Nanobody edits against a bacterial M23 family metallopeptidase

The target is a bacterial M23 family metallopeptidase, possibly a single domain of it: MLALLLLGGCGGGTNSGSGEAKPGNQAAAGCPAQYPDPAHSLYVLPWAAGKTVRTGLANCSSSFHSAGRPDQFAFDFDFDEGSPFVAARGGRVKTVVNTEPSSGGGGSTGNYVVIEHGDGTSGLYLHSPRGGIVVQEGETVAQGQVLGVTGRSGYAGYPHLHFMVVQGEAIYPYVGVPVSFRNADPPDRVLRSYQSYRALAY

The starting binder is a nanobody, numbered sequentially along its chain: DVQLQESGGGLVQAGGSLRLSCAASGSFLSIDVIGWWRQAPGKEREFVARIRNLKIRELADSVKGRFTISIDSAENTLALQMNRLKPEDTAVYYCFAITAENYWGQGTQVTVSS

The predicted pose of the binder on its target:
Amino acid sequence: MLALLLLGGCGGGTNSGSGEAKPGNQAAAGCPAQYPDPAHSLYVLPWAAGKTVRTGLANCSSSFHSAGRPDQFAFDFDFDEGSPFVAARGGRVKTVVNTEPSSGGGGSTGNYVVIEHGDGTSGLYLHSPRGGIVVQEGETVAQGQVLGVTGRSGYAGYPHLHFMVVQGEAIYPYVGVPVSFRNADPPDRVLRSYQSYRALAY
Amino acid sequence: DVQLQESGGGLVQAGGSLRLSCAASGSFLSIDVIGWWRQAPGKEREFVARIRNLKIRELADSVKGRFTISIDSAENTLALQMNRLKPEDTAVYYCFAITAENYWGQGTQVTVSS
Repeated sequence: MLALLLLGGCGGGTNSGSGEAKPGNQAAAGCPAQYPDPAHSLYVLPWAAGKTVRTGLANCSSSFHSAGRPDQFAFDFDFDEGSPFVAARGGRVKTVVNTEPSSGGGGSTGNYVVIEHGDGTSGLYLHSPRGGIVVQEGETVAQGQVLGVTGRSGYAGYPHLHFMVVQGEAIYPYVGVPVSFRNADPPDRVLRSYQSYRALAY
Repeated sequence: DVQLQESGGGLVQAGGSLRLSCAASGSFLSIDVIGWWRQAPGKEREFVARIRNLKIRELADSVKGRFTISIDSAENTLALQMNRLKPEDTAVYYCFAITAENYWGQGTQVTVSS
């Protein structure tokens, strides 16, 4: 845990002096896993309805998101710095880290929030700037509620939201969960790297 | 669309006070988060204070006990009362709002002389 939290392979989908550089336009396939039917997914895209966001590295793509790695089911969403992100699924705020530097600090994860869903899974939302998480530990949040703004804290070479769902403790190395999104347009069962998705109303 | 206009910045001696205001176009009722960030030369922009859902106030540790954030219902503005100012409070202060989008004001300069 400690070495992975401080070095590569942890939390962030990117690494460098200020994090890993934005990935190229290499196409990626989803993981060899059973993804939920989007129509029945418990998850919405973690941004406001009507907005469109480009996916960077998606699940089982490359780098830290490669198949078999702890972050294989994670998504890097290319938010502009300071852009709000929302809860993909409601739950209880388990963990808030809000005090690390806005760039390069806080190990691989930087500032982040963990939302426990009540079924043994948790949502993990990384890379906010210092003070960028707007919710507090112990509170209950609804799906679509603003959780914070995205940035480049931790091991992030460019502004993005690193999002994943994990089973069990949200402690590296993660046991990731394959996720589909109920409100993505286009309605891909498995989100693709470098594809832009509009969040439909739900 | 939300437009934010800051005012109240200026030069003040250490130990002094300033009050910043931010006028927002549209209703504050539709704003999830409204607050203040600041950026000193050569430093990253940092959180100062915010109000969530018009009632939950949060201040950065560096300004707790010195700054107060409020909604001024008579003037329909966000206010930041800054007391016991220190040279390290010197920065451009930006009003910031979150709805479905994020919005920034143009910033107002605060300079605290020693």

Nothing here has been measured: all structures and all effects on binding are computed predictions.

Q: If you tried D32S, V33A and E101D in the binder, what outcome for binding would you anticipate?

A: A large predicted decline. In the starting design, binder Glu101 forms a salt bridge with target Lys51, Val33 rests against target Val134, and Asp32 only grazes target Val146. The variant has no reliable pose. Aspartate keeps the charge with less reach, and alanine offers less nonpolar surface, but no single edit can be blamed. The starting design remains the template, meaning the best design so far, on which each trial builds.

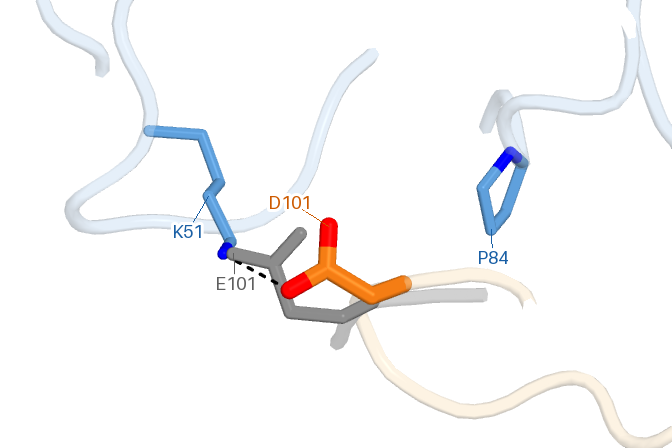
E101D near target Lys51 and Pro84, with the old side chain gray, the new one orange and target residues blue. In every panel, a dashed line is a polar contact in that particular model; the discussion ignores those that don't recur across predictions.

Q: Do D32N, R50N and E101V strengthen or weaken the complex with the target?

A: They are predicted to weaken it greatly. Binder Arg50, in CDR2, hydrogen-bonds to the target backbone at Gly131 and Ile133 and leans on target Val134. After the edits, no clear binding mode emerges. Asparagine may be too short to reach that backbone, and valine cannot form a salt bridge with target Lys51. The part played by D32N is unknown.

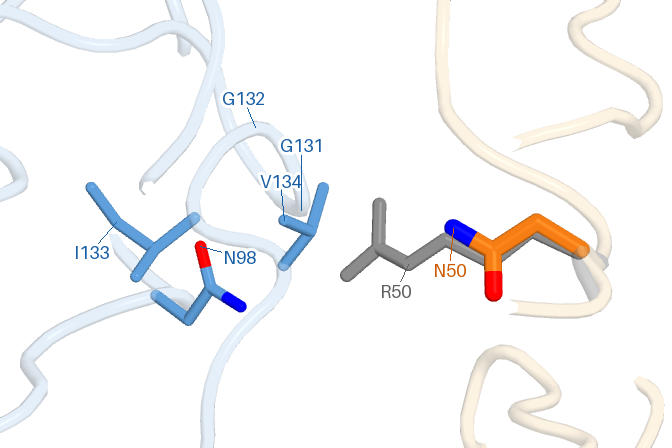
R50N, overlaid on the template's pose, with target Gly131, Ile133 and Val134.

Q: Does the variant with R52Y and A100E represent an improvement in binding?

A: No, it is a large predicted regression, with no dependable placement on the target. In the template, binder Arg52 hydrogen-bonds to the backbone of target Val134, lies along Val134 and Val135, and pairs with target Glu139. Tyrosine lacks the charge for that pairing. Binder Ala100 just brushes target Ala48, Lys51 and Pro84, where a longer, charged glutamate may also fit poorly.

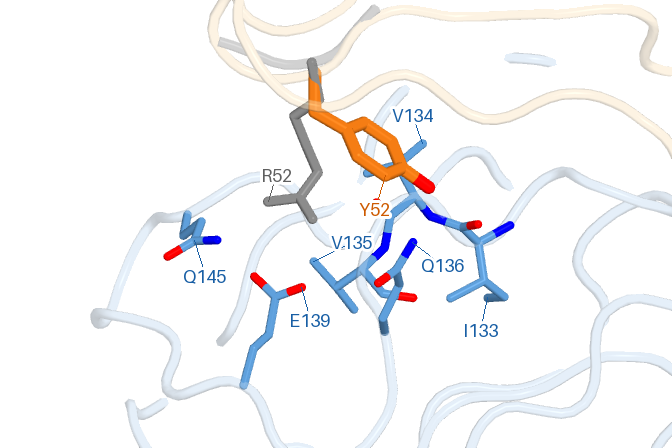
R52Y, overlaid on the template's pose, with target Val134, Val135 and Glu139.

Q: Is the variant with R50M, E101W and N102H a weaker or stronger partner for the target?

A: Much weaker, the prediction suggests, and its position is uncertain. Methionine cannot donate the hydrogen bonds of binder Arg50, and tryptophan removes the charge facing target Lys51. Histidine replaces binder Asn102, which bonds to the backbone of target Gly82 and sits against Gly82 and Pro84. Any of these edits could contribute.

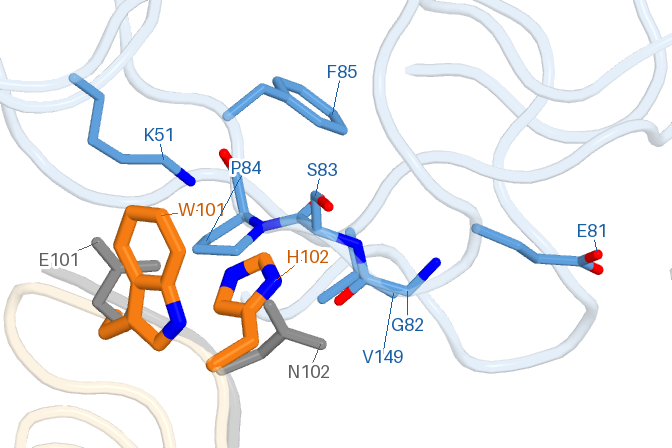
N102H and E101W, overlaid on the template's pose, with target Lys51, Gly82 and Pro84.

Q: Were the binder to carry R52L, A100E and N102T, how would it fare relative to the template?

A: Likely far worse, as modelled, with no convincing pose. Leucine can offer nonpolar packing, but neither the salt bridge to target Glu139 nor a side-chain hydrogen bond to target Val134. Losing binder Arg52 is a plausible cause, though this trial cannot separate it from the two CDR3 edits.

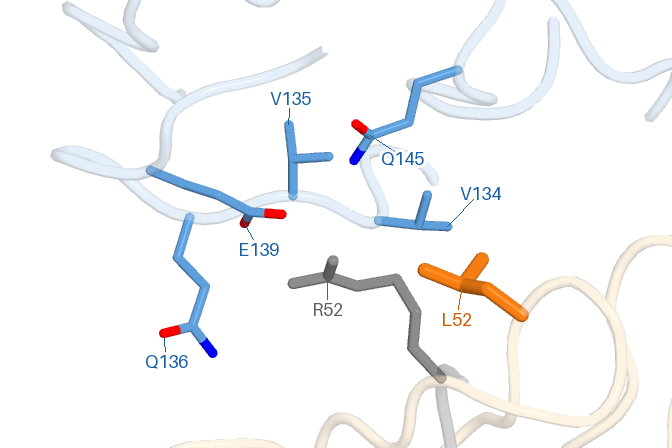
R52L beside target Val134, Val135 and Glu139.

Q: What's the binding outcome of R52K alone?

A: A large predicted reduction. Lysine keeps the positive charge facing target Glu139, yet the binder no longer settles into a clear pose. Charge alone therefore seems insufficient. Arginine's longer reach and flat guanidinium group may let it bond and pack along target Val134 and Val135 at the same time.

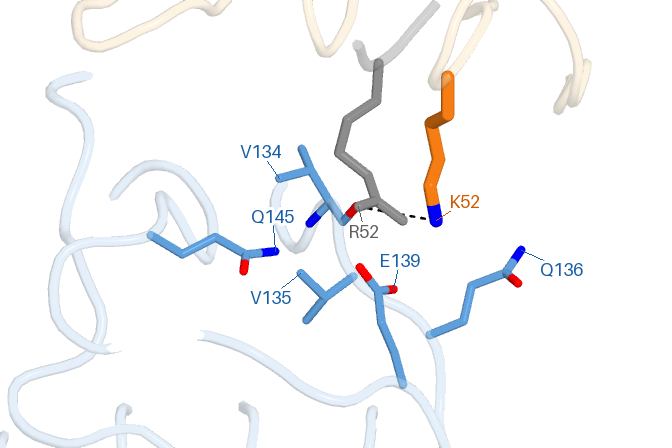
R52K beside target Val134, Val135 and Glu139.

Q: If you tried L29S, what would you anticipate for binding?

A: Essentially no predicted change. Neither leucine nor serine at this binder CDR1 position makes lasting contact with the target, which probably explains the tolerance. The template keeps Leu29.

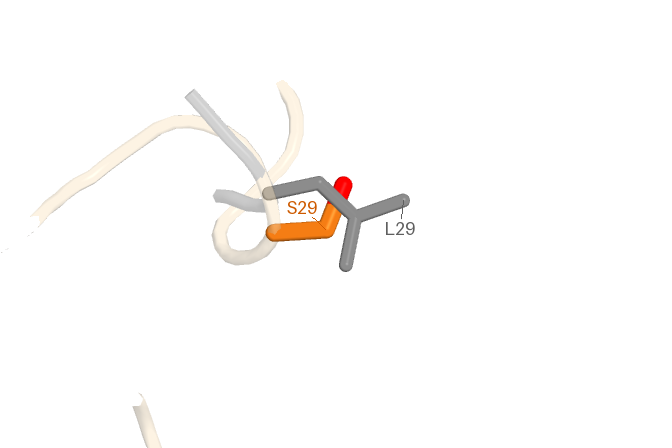
L29S, with no target residue near enough to be drawn.

Q: Does A100W strengthen or weaken the complex?

A: It weakens the modelled complex sharply. Binder Ala100 only skims target Ala48, Lys51 and Pro84, and with tryptophan there the binder cannot be placed reliably. Light contact need not mean spare room: the bulky ring may crowd the target or distort CDR3.

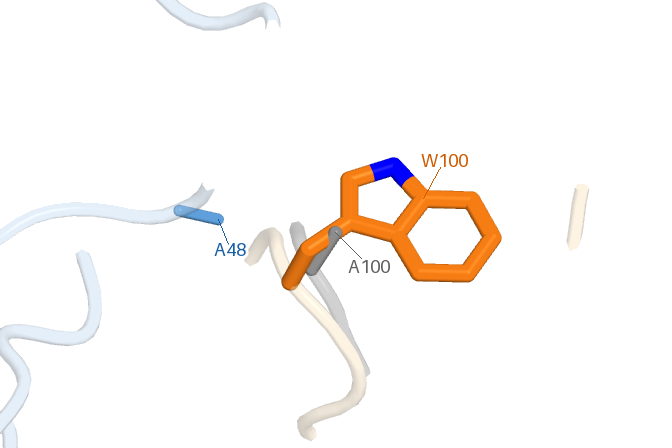
A100W, overlaid on the template's pose, with target Ala48.

Q: Does the variant with V33G and F96Y improve binding to the target?

A: No, the prediction is a severe regression, leaving the pose unresolved. In the template, binder Val33 meets target Val134, and binder Phe96 meets target Val149. Glycine removes a nonpolar side chain and loosens the backbone, while tyrosine brings a hydroxyl to a nonpolar contact. Either or both could be costly.

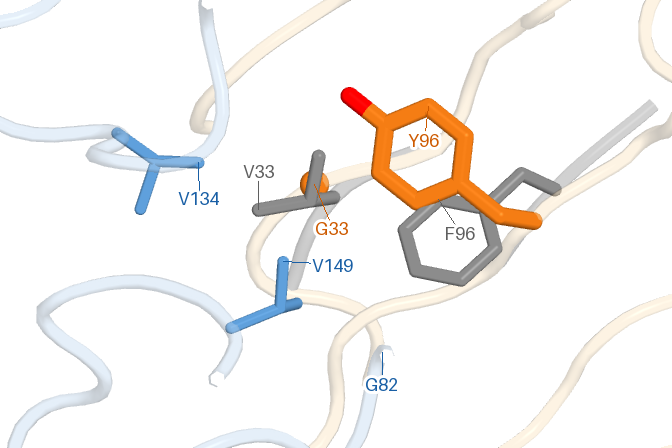
F96Y and V33G with target Gly82, Val134 and Val149.

Q: Is the N102T variant a weaker or stronger partner for the target?

A: Stronger, according to the prediction. Binder Thr102 keeps the hydrogen bond to the backbone of target Gly82, though it gives up asparagine's packing against Gly82 and Pro84. Elsewhere, binder framework residue Glu44 gains a hydrogen bond to target Ser102. A compact hydroxyl side chain may let the binder seat better, but the local contacts do not fully explain the gain. N102T enters the template, and its earlier poor showing probably came from R52L, A100E or both.

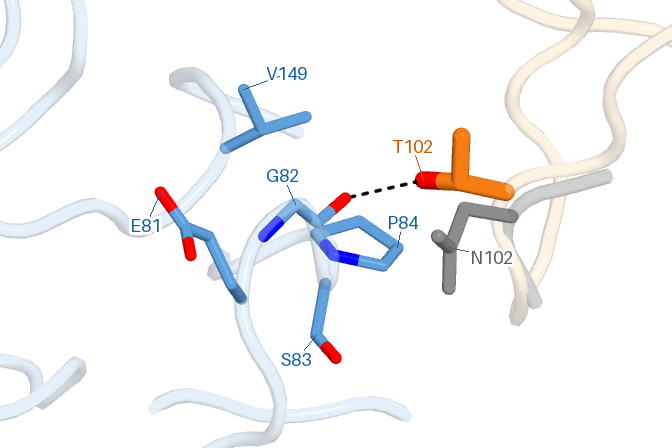
N102T beside target Gly82, Pro84 and Val149.

Q: Were the binder to carry I98T and A100V, how would it fare against the new template?

A: It is expected to bind far worse, and no trustworthy pose is found. In the template, binder Ile98 covers target Pro84, Val146 and Val149, while the backbone of binder Ala100 hydrogen-bonds to target Lys51. A smaller, polar threonine probably suits that hydrophobic patch poorly, although valine at position 100 may share the blame.

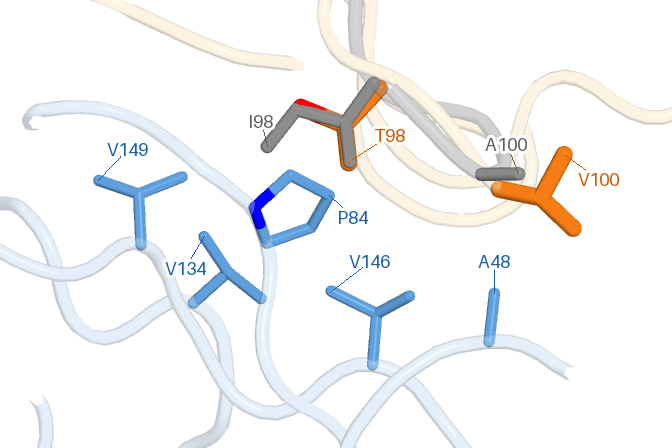
I98T and A100V with target Ala48, Pro84, Val146 and Val149.

Q: What's the binding outcome of D32Y with A100T?

A: A predicted improvement. Binder Asp32 simply rests on target Val146, whereas Tyr32 spans target Val134 and Val146 and hydrogen-bonds to Gln145 and the Val146 backbone. An aromatic ring with a polar tip seems suited to this mixed surface. Binder Thr100 keeps the backbone bond to target Lys51 and adds contact with target Ala48, while binder Ile98 loses touch with target Val149. The credit cannot be divided, and both edits join the template.

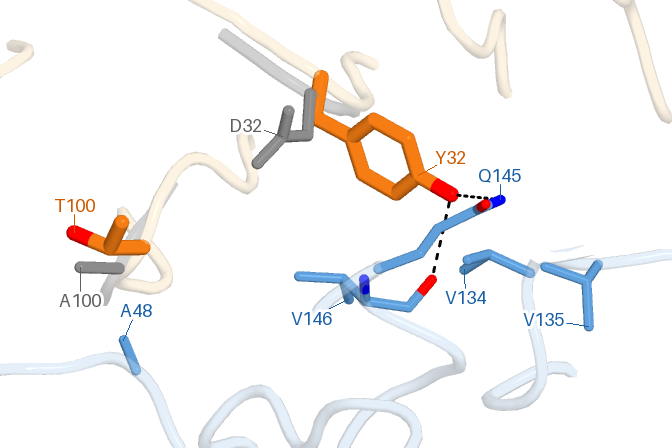
D32Y and A100T with target Ala48, Val134, Gln145 and Val146.

Q: If you tried R52K on this template, what would you anticipate?

A: A predicted decline. This time a pose survives: binder Lys52 keeps the salt bridge to target Glu139 and the bond to the Val134 backbone, but loses arginine's packing against Val134 and Val135. Binder Tyr32 also loses its bond to target Val146, and binder Ile98 and Thr100 lose their packing against target Pro84 and Ala48, respectively. Arginine's shape appears to help seat the wider interface, and Arg52 stays.

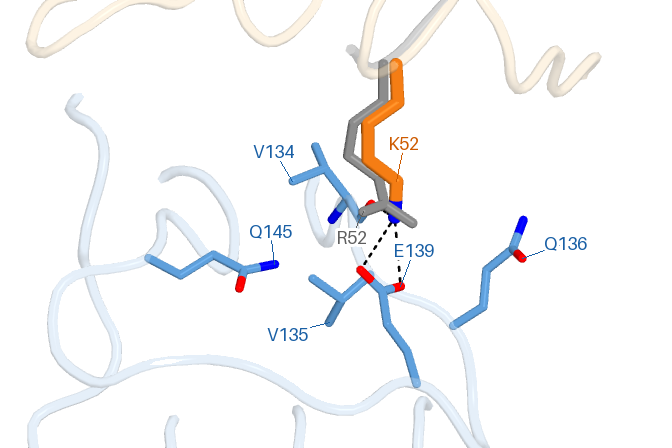
R52K with target Val134, Val135, Glu139 and Gln145.

Q: Do L29S, E58T and I98L strengthen or weaken the complex?

A: They strengthen it, as computed. In the template, binder Ile98 lies only against target Pro84, whereas Leu98 also reaches Val134, Val146 and Val149. Leucine branches farther from the backbone, which may fit this patch better. Binder position 29 still makes no lasting contact, and position 58 remains marginal, grazing target Gln136 before and after. I98L is thus the likeliest contributor, though it is not tested alone. All three edits are carried forward.

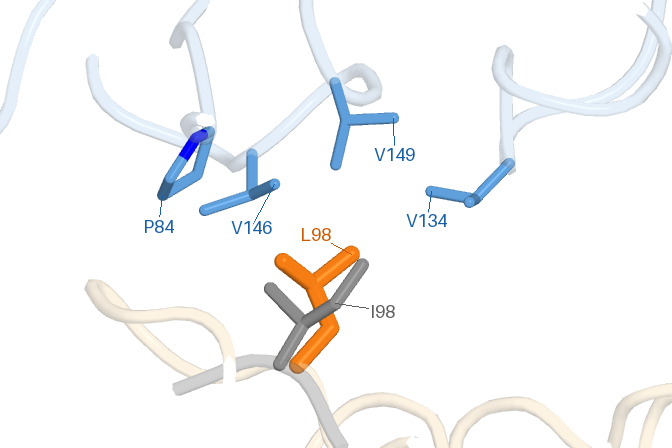
I98L among target Pro84, Val134, Val146 and Val149.

Q: Does the T102I variant represent an improvement in binding?

A: No, a large regression is predicted. In this template, binder Thr102 bonds to the backbone of target Gly82 and rests against Pro84. Isoleucine makes only glancing contact with target Gly82, Pro84 and Val149, and binder Glu44 loses its packing against target Ser102. Both side chains branch at the same carbon, so the lost hydroxyl or the added bulk is the likely cause. Thr102 stays.

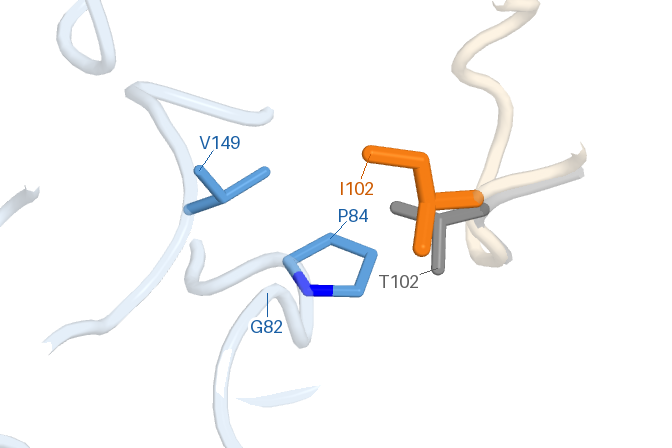
T102I beside target Gly82, Pro84 and Val149.

The best design overall carries L29S, D32Y, E58T, I98L, A100T and N102T. It has a confidently modelled interface and is predicted to bind far better than the start.

Its sequence is: DVQLQESGGGLVQAGGSLRLSCAASGSFSSIYVIGWWRQAPGKEREFVARIRNLKIRTLADSVKGRFTISIDSAENTLALQMNRLKPEDTAVYYCFALTTETYWGQGTQVTVSS

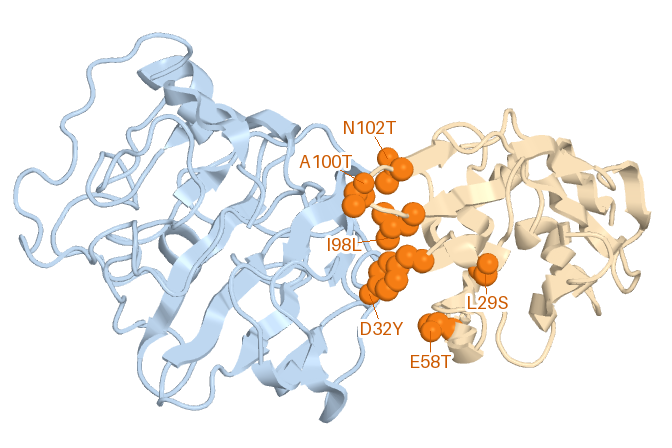
The final complex, with the target pale blue, the binder pale orange and side chains that differ from the start as orange spheres.

Against this target, the predictions favor covering the hydrophobic surface of Pro84, Val134, Val146 and Val149 while bonding to the exposed backbone nearby. In the best binder, Leu98 and Val33 supply nonpolar packing, and Tyr32 both packs and hydrogen-bonds. Binder position 52 favors arginine, even over lysine, facing target Val134 and Glu139. Position 102 favors a small hydrogen-bonding side chain, threonine, facing target Gly82.

The favored binder also keeps Arg50 against the target backbone at Gly131 and Ile133, keeps Glu101 paired with target Lys51, and places Thr100 by target Ala48, though the evidence for these comes from combined edits. Its framework residues Trp37, Phe47 and Glu44, never edited, engage the target loops around Gly131 and Ser102.

The predictions argue against replacing binder Arg52, putting tryptophan at position 100, or putting isoleucine at 102. Less directly, they disfavor shrinking Val33, making position 96 or 98 more polar, and replacing Arg50 or Glu101.